Scientist: A histidine sits on one helix of the site we are looking at, which also offers leucines, isoleucines, serines and glutamates. The target is the stress response translation initiation inhibitor YciH from a Thermoproteota archaeon, possibly a single domain of it, and the binder is a nanobody, numbered sequentially along its chain.

Target: MGGEFLNSGSEEDIFSIGEILESLDKEQRKIKIRSEKRKFGKDVTVIEGISEESAPEITKHLKSKLACGGTYKNGRIELQGAHKLAVKQILQSLGYPEENIILVD

Starting nanobody: EVQLVESGGGLVRAGGSLRLSCAASLRTSNIDPIFMGWFRQDPGKEREFVAAINTILGRTSYPDSVKGRFTISKDNARNAVYLQMNNLKPEDTAVYYCAVADPINLKGGKFDYWGQGTQVTVSS

This is the structural model for those sequences.
Amino acid sequence: MGGEFLNSGSEEDIFSIGEILESLDKEQRKIKIRSEKRKFGKDVTVIEGISEESAPEITKHLKSKLACGGTYKNGRIELQGAHKLAVKQILQSLGYPEENIILVD
Amino acid sequence: EVQLVESGGGLVRAGGSLRLSCAASLRTSNIDPIFMGWFRQDPGKEREFVAAINTILGRTSYPDSVKGRFTISKDNARNAVYLQMNNLKPEDTAVYYCAVADPINLKGGKFDYWGQGTQVTVSS
């Protein structure tokens, strides 16, 4: 019946990041990443499903990691360039489960 | 090749405050200390989780024993993580360890790098 962070087993110095963050974990939403063509044929990577609370910091982090422009507007993060696979990898490193990250063609 | 150095430990009277710092020294520029935490251990007891932070998303986690008294934070300008400990009790006496998880090993779900610890002693 362990609902809290407890090390009740033998050799109980094992600490799971997932278990530690579960009390604040809101990672149940699906995140969709798609590529779009915009005016003049420019590629844009669009990310939907990030909460409004998290989106400013995630946008800043993505722009820094990918050295690209971008913004958060109208419920979506938009990044200049074609970054769909790289964005998926970066979001996984931030703790988003792979099964909740959907690549849309 | 992450080195973690804790500081800020010491002797304090019950009801007092201390601020622990953890500085990360990285040998490679591609390691980003996103998941960081504080743990503590008394001699003869199991190591206890104290606080954790996702430094990008700002999510924090605390056990009930320290909620409302301890706050973990990151200072990006100084590349440091802090543990503010208020209203300290004798039960908080322990060696406090800073830890960092390697984002590449996130599926393993554990903290990979640990400091050597700093002693906190709370007297009556």

What are we judging by?

Colleague: Every structure and outcome here is a computed prediction about the interface, not a measurement. The starting nanobody is the current lead, and it has no reliable placement on the target.

Scientist: What does F35L+L106I do to the binder's CDR1 and CDR3?

Colleague: Without a reliable placement, neither old residue has known partners. Predicted affinity decreases, and the binding position stays uncertain. Both sites remain hydrophobic, and their effects can't be separated.

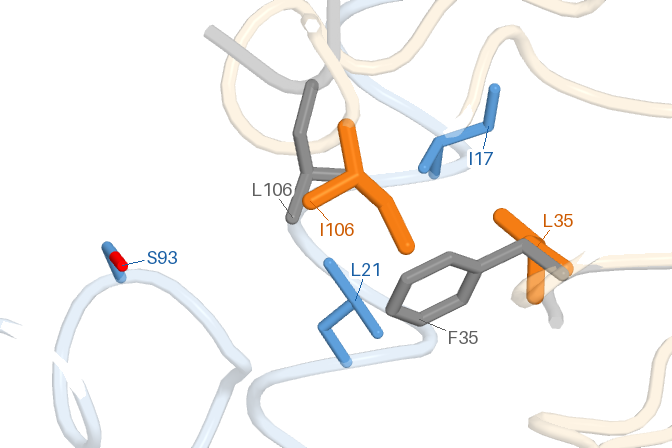
F35L+L106I near target I17, L21 and S93, with old side chains in gray, new ones in orange and target residues in blue. Dashes in these pictures mark polar contacts in a single prediction; the text goes by what most predictions agree on, which may be fewer bonds.

Scientist: And F35T alone?

Colleague: Replacing that phenylalanine with a small polar residue is predicted to be deleterious. No contacts can be trusted, but threonine offers much less nonpolar surface, which may be the cost.

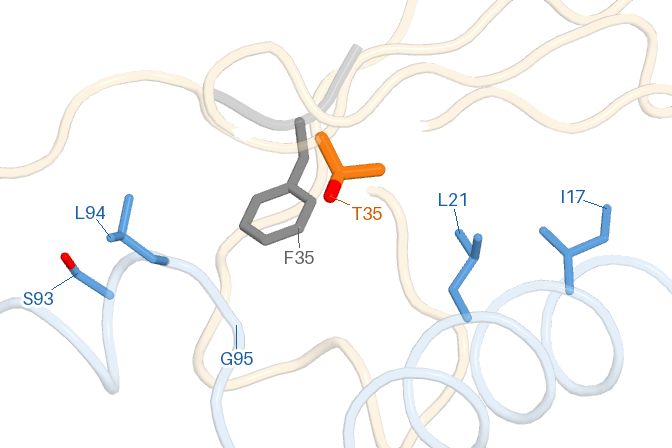
F35T with target I17, L21, L94 and G95.

Scientist: How about F35A?

Colleague: It ranks worse than the current lead, again without a settled position. Alanine is small but not polar, so losing the ring is the likelier common cause.

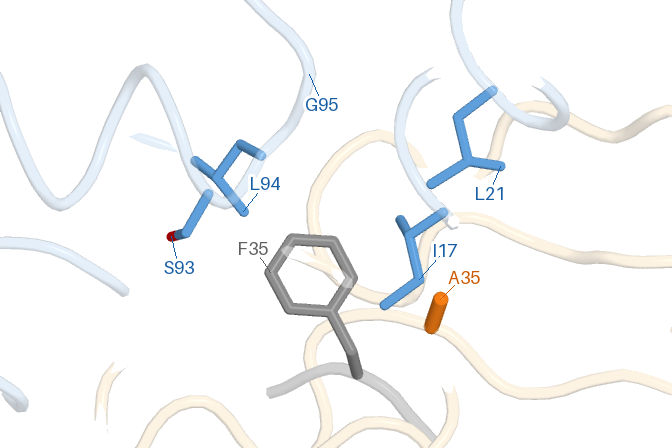
F35A with target I17, L21, L94 and G95.

Scientist: What happens with L57Y+R59Y in the binder's CDR2?

Colleague: A leucine and an arginine, both without assigned contacts, become tyrosines. The pair is predicted to diminish binding. It adds two rings and removes a positive charge, but the docking is too uncertain to say which matters.

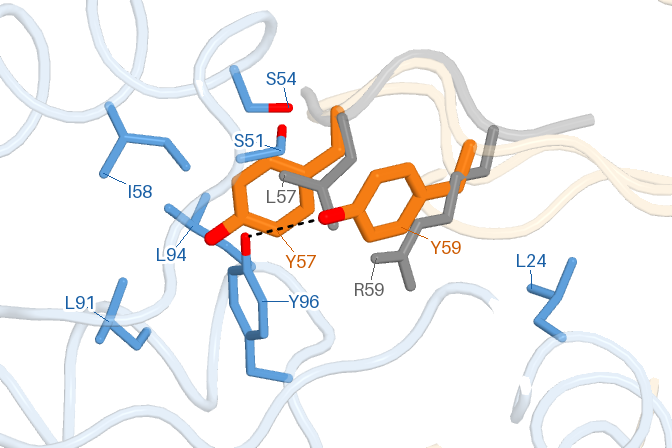
L57Y+R59Y with target L24, S54, I58 and L94.

Scientist: And next door, I56W?

Colleague: This CDR2 isoleucine has no established partner either. Tryptophan is predicted to be damaging. The complex stays ill-defined, so it is only a guess that the ring is too bulky.

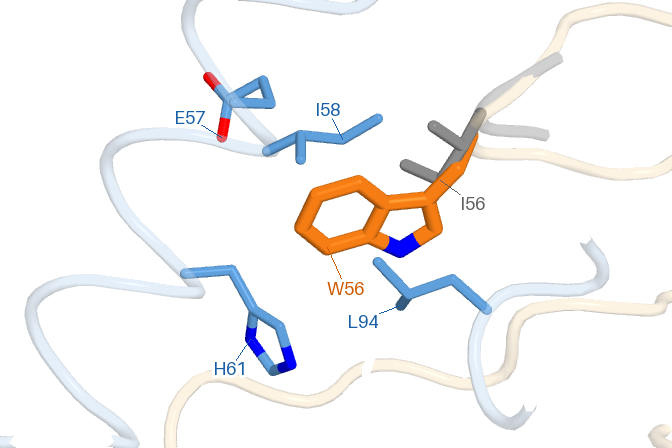
I56W with target E57, I58, H61 and L94.

Scientist: What about S61E, further along the binder's CDR2?

Colleague: A small serine with unknown contacts gives way to a longer acid, and predicted affinity falls. There is no dependable interface to explain why.

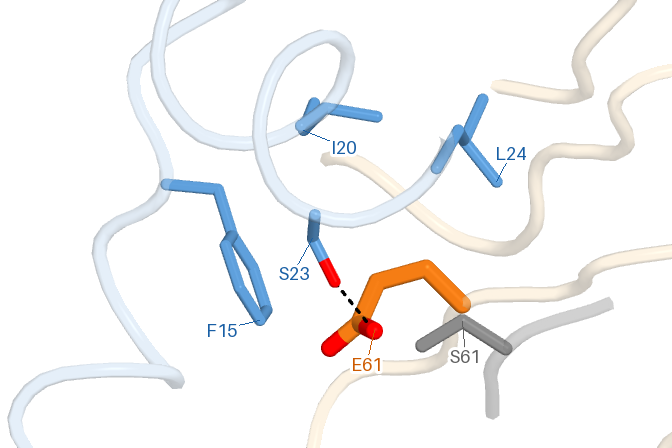
S61E with target F15, I20, S23 and L24.

Scientist: How does A101R+L106Y fare in CDR3?

Colleague: Neither the alanine nor the leucine can be placed against the target, and the variant ranks worse. Both side chains grow and one gains a charge, yet the nanobody still finds no clear position. Either could be responsible.

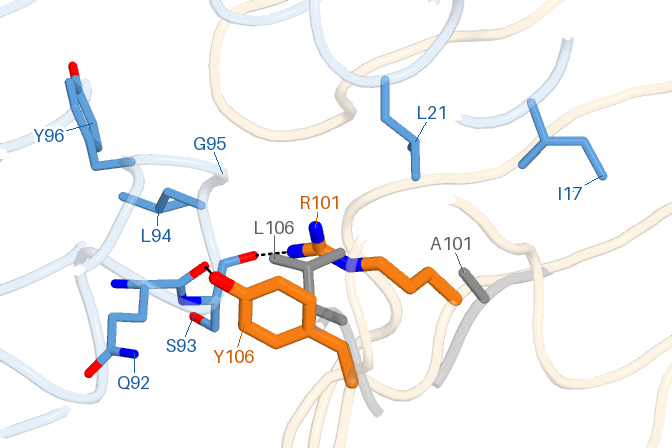
A101R+L106Y with target I17, L21, Q92 and L94.

Scientist: What does I34R do in CDR1?

Colleague: It swaps a compact hydrophobic residue, partners unknown, for a long cation. That is predicted to be deleterious. The placement remains doubtful, though a charge would be costly if this position faces nonpolar surface.

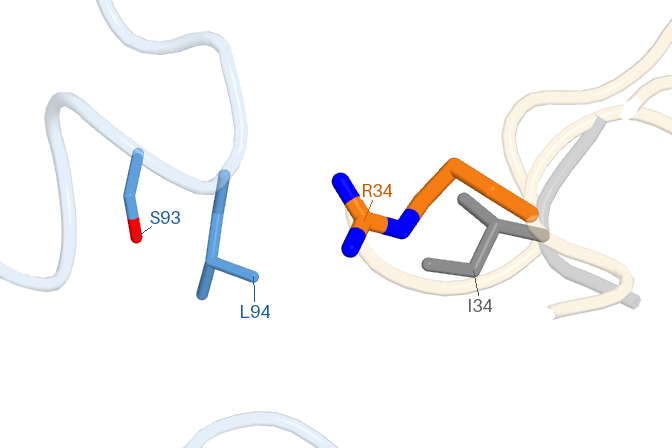
I34R with target S93 and L94.

Scientist: And I56T+F111G?

Colleague: These alter a CDR2 isoleucine and a CDR3 phenylalanine, neither with defined contacts. Predicted affinity decreases, and no trustworthy complex appears. Both remove hydrophobic surface, and glycine may also loosen its loop, but neither can be singled out.

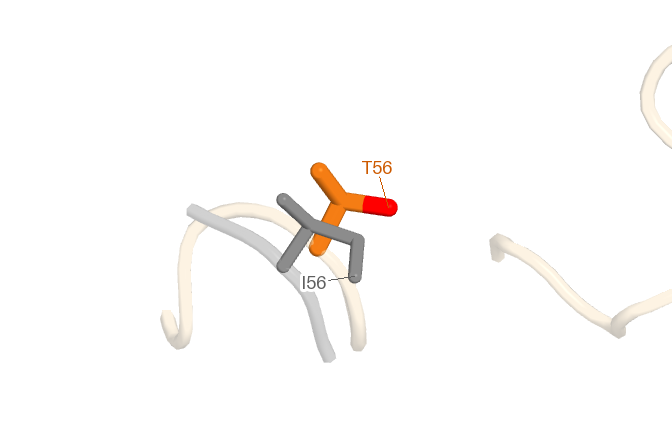
The I56T substitution, with no target residue near enough to be drawn.

Scientist: What about N54K in the binder's CDR2?

Colleague: The asparagine's partners are undetermined, and lysine is predicted to diminish binding. The interface stays unresolved. A long, flexible, charged chain may fit poorly where a compact polar one sits.

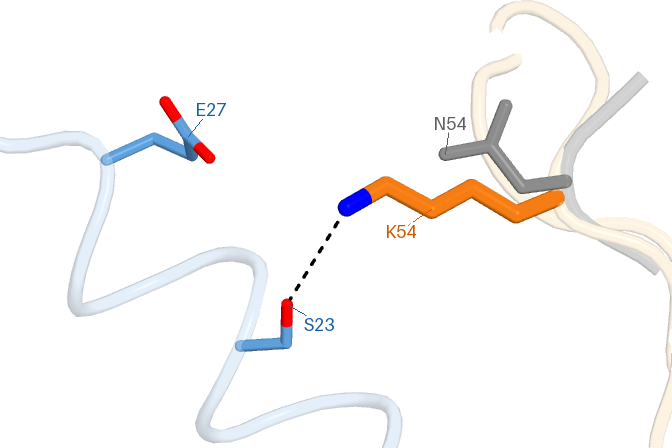
N54K with target S23 and E27.

Scientist: Suppose the binder's position 59 reverses its charge, as R59D.

Colleague: The arginine has no assignable contacts in the current lead. The substitution is predicted to be neutral. The aspartate rests against target S23 and hydrogen-bonds to it, but that brings no net gain, so the starting design remains the current lead.

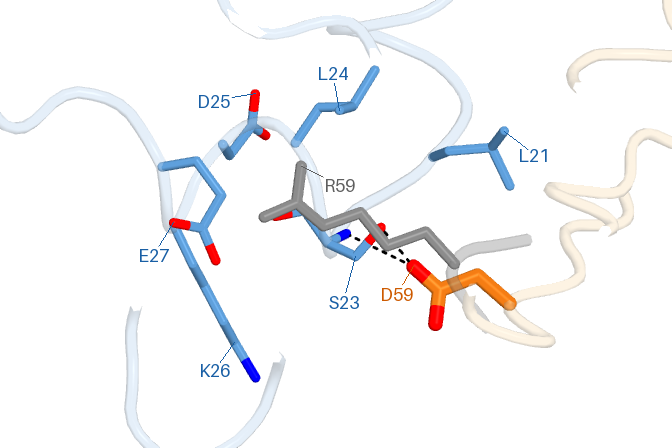
R59D with target S23, L24, K26 and E27.

Scientist: Back in CDR1, what about I34L?

Colleague: This only moves a branch of the unplaced isoleucine, yet it ranks worse. No reliable contacts explain that, but hydrophobicity alone seems insufficient here.

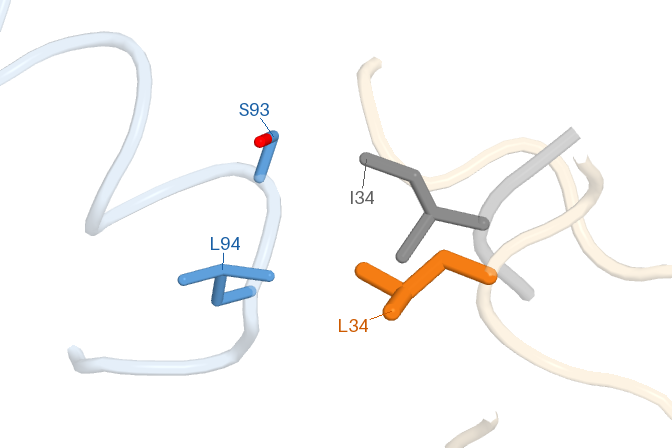
I34L with target S93 and L94.

Scientist: And F35L+G109W?

Colleague: CDR1 loses a ring and CDR3 gains one at a glycine, with no known partners for either original residue. The combination is predicted to be damaging, and the docking stays ambiguous. Every variant lacking the binder's F35 has ranked worse, though tryptophan could carry its own penalty.

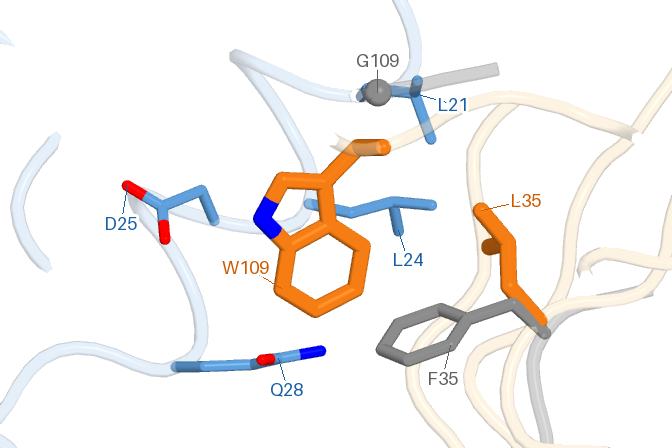
F35L+G109W with target L21, L24, D25 and Q28.

Scientist: What comes of D32P+L57I?

Colleague: A CDR1 aspartate and a CDR2 leucine change, both without established contacts. Predicted affinity drops, and the position is still unclear. Proline removes a charge and constrains the backbone, while isoleucine alters the branching, so the cause is open.

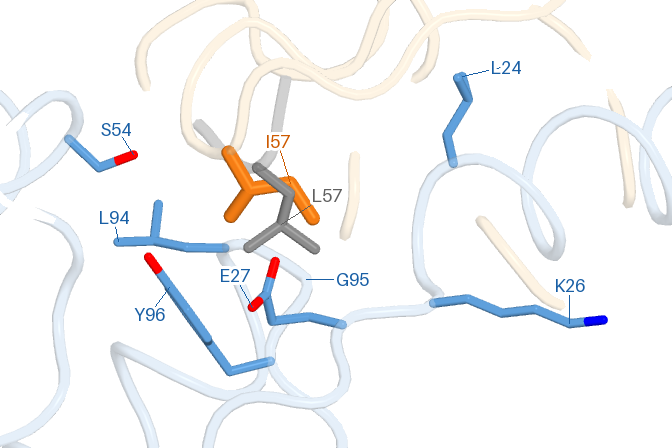
The L57I substitution with target L24, E27, S54 and L94.

Scientist: How about S61D on the binder?

Colleague: This is the same CDR2 serine, still without known partners. Aspartate is predicted to boost binding, and this variant becomes the current lead. The nanobody now has a defined placement, but its D61 makes no consistent contact with the target, so direct contacts don't explain the gain. Since glutamate ranks worse, charge alone is an unlikely reason. The shorter acid may favor a useful local conformation.

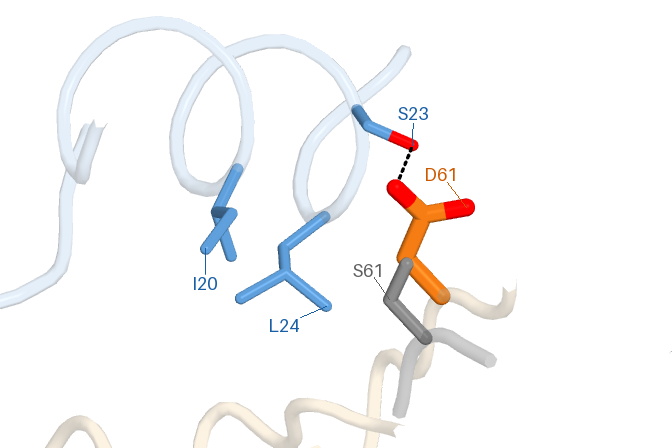
S61D with target I20, S23 and L24.

Scientist: With S61D in place, what does N54H do?

Colleague: The binder's N54 hydrogen-bonds to the backbone of target L94. With histidine, predicted affinity increases, so N54H joins the current lead. The hydrogen bond survives, and the ring also lies against target I20 and L94.

The nanobody shifts as well. Its F35 now meets target G95, and its L57 meets target S54. Its framework F49 moves from target F15 to S16, while its R59 loses contact with target L24. Histidine probably suits this spot by combining a polar group with a flat packing surface, which lysine lacks, although lysine was assessed in the starting background. The shift may contribute too.

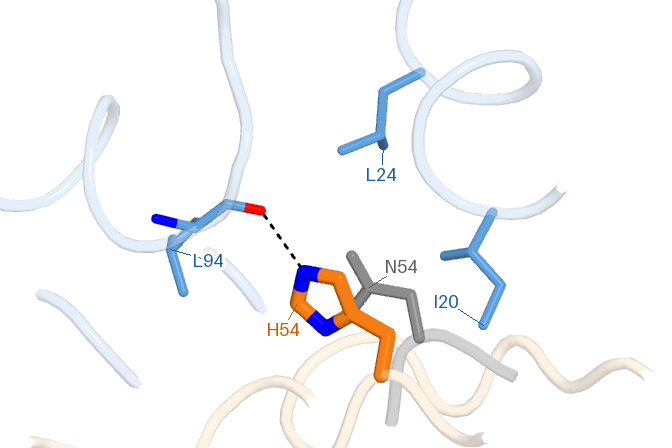
N54H with target I20, L24 and L94.

Scientist: What about I34Y+G108D on top of those?

Colleague: The binder's I34 sits against target L94, and G108 in CDR3 only grazes target F15. The pair is predicted to be advantageous and is carried forward. The binder's Y34 keeps the L94 contact, extends over target S93 and H61, and hydrogen-bonds to that histidine. Its D108 has no lasting partner on the target.

Tyrosine offers a ring and a hydroxyl, a combination that neither leucine nor arginine supplies. That makes it the more plausible contributor, but no variant isolates it, and those other substitutions were made in the starting design.

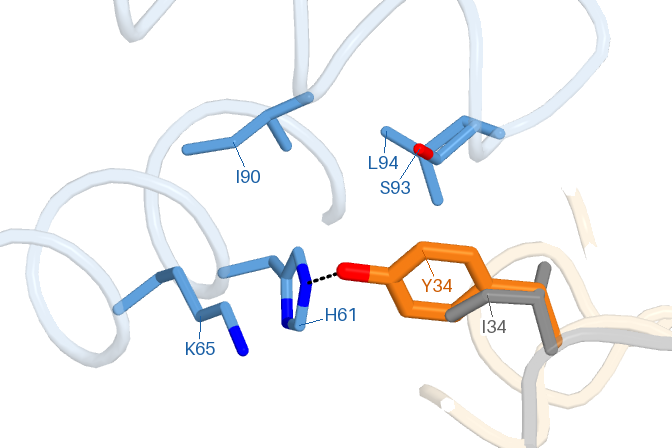
I34Y with target H61, K65, S93 and L94.

Scientist: Which design is best overall?

Colleague: The one carrying I34Y+N54H+S61D+G108D. It ranks far better than the start and has a confidently predicted interface, though whether it really binds is unknown.

Final nanobody: EVQLVESGGGLVRAGGSLRLSCAASLRTSNIDPYFMGWFRQDPGKEREFVAAIHTILGRTDYPDSVKGRFTISKDNARNAVYLQMNNLKPEDTAVYYCAVADPINLKDGKFDYWGQGTQVTVSS

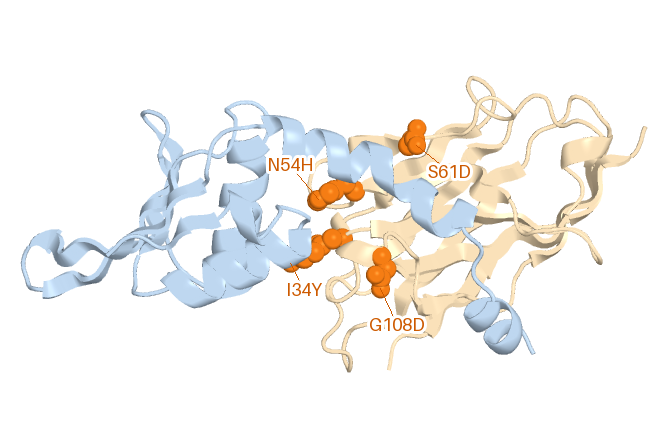
The final complex, with the target in pale blue, the binder in pale orange and the side chains that differ from the start as orange spheres.

Scientist: So what does this target want from a binder?

Colleague: The predictions favor covering its hydrophobic patch around I17, I20, L21 and L94. The binder's F35 reaches all four, plus target G95, which may explain why smaller residues fare poorly there. They also favor rings that can hydrogen-bond: the binder's Y34 at target H61, and its H54 at the backbone of target L94.

Aliphatic side chains in CDR2 extend the interface, with the binder's I56 against target E57, H61 and L94, and its L57 against target S54 and I58. In CDR3, P103 touches target S93 and F111 touches target I17, while the framework's F49 meets target S16.

Charged residues complete the modelled interface. The binder's D32 forms a salt bridge with target K65, and its R59 forms one with target E27 while hydrogen-bonding to target S23 and S54. That arginine may not be essential, since aspartate is predicted to be tolerated in the starting design. At binder position 61, which ends up against target E19, the predictions prefer aspartate to serine or glutamate.

On the binder, they argue against shrinking F35, putting arginine or leucine at 34, lysine at 54, or tryptophan at 56. Those warnings come from poorly defined complexes, so the reasons behind them remain tentative.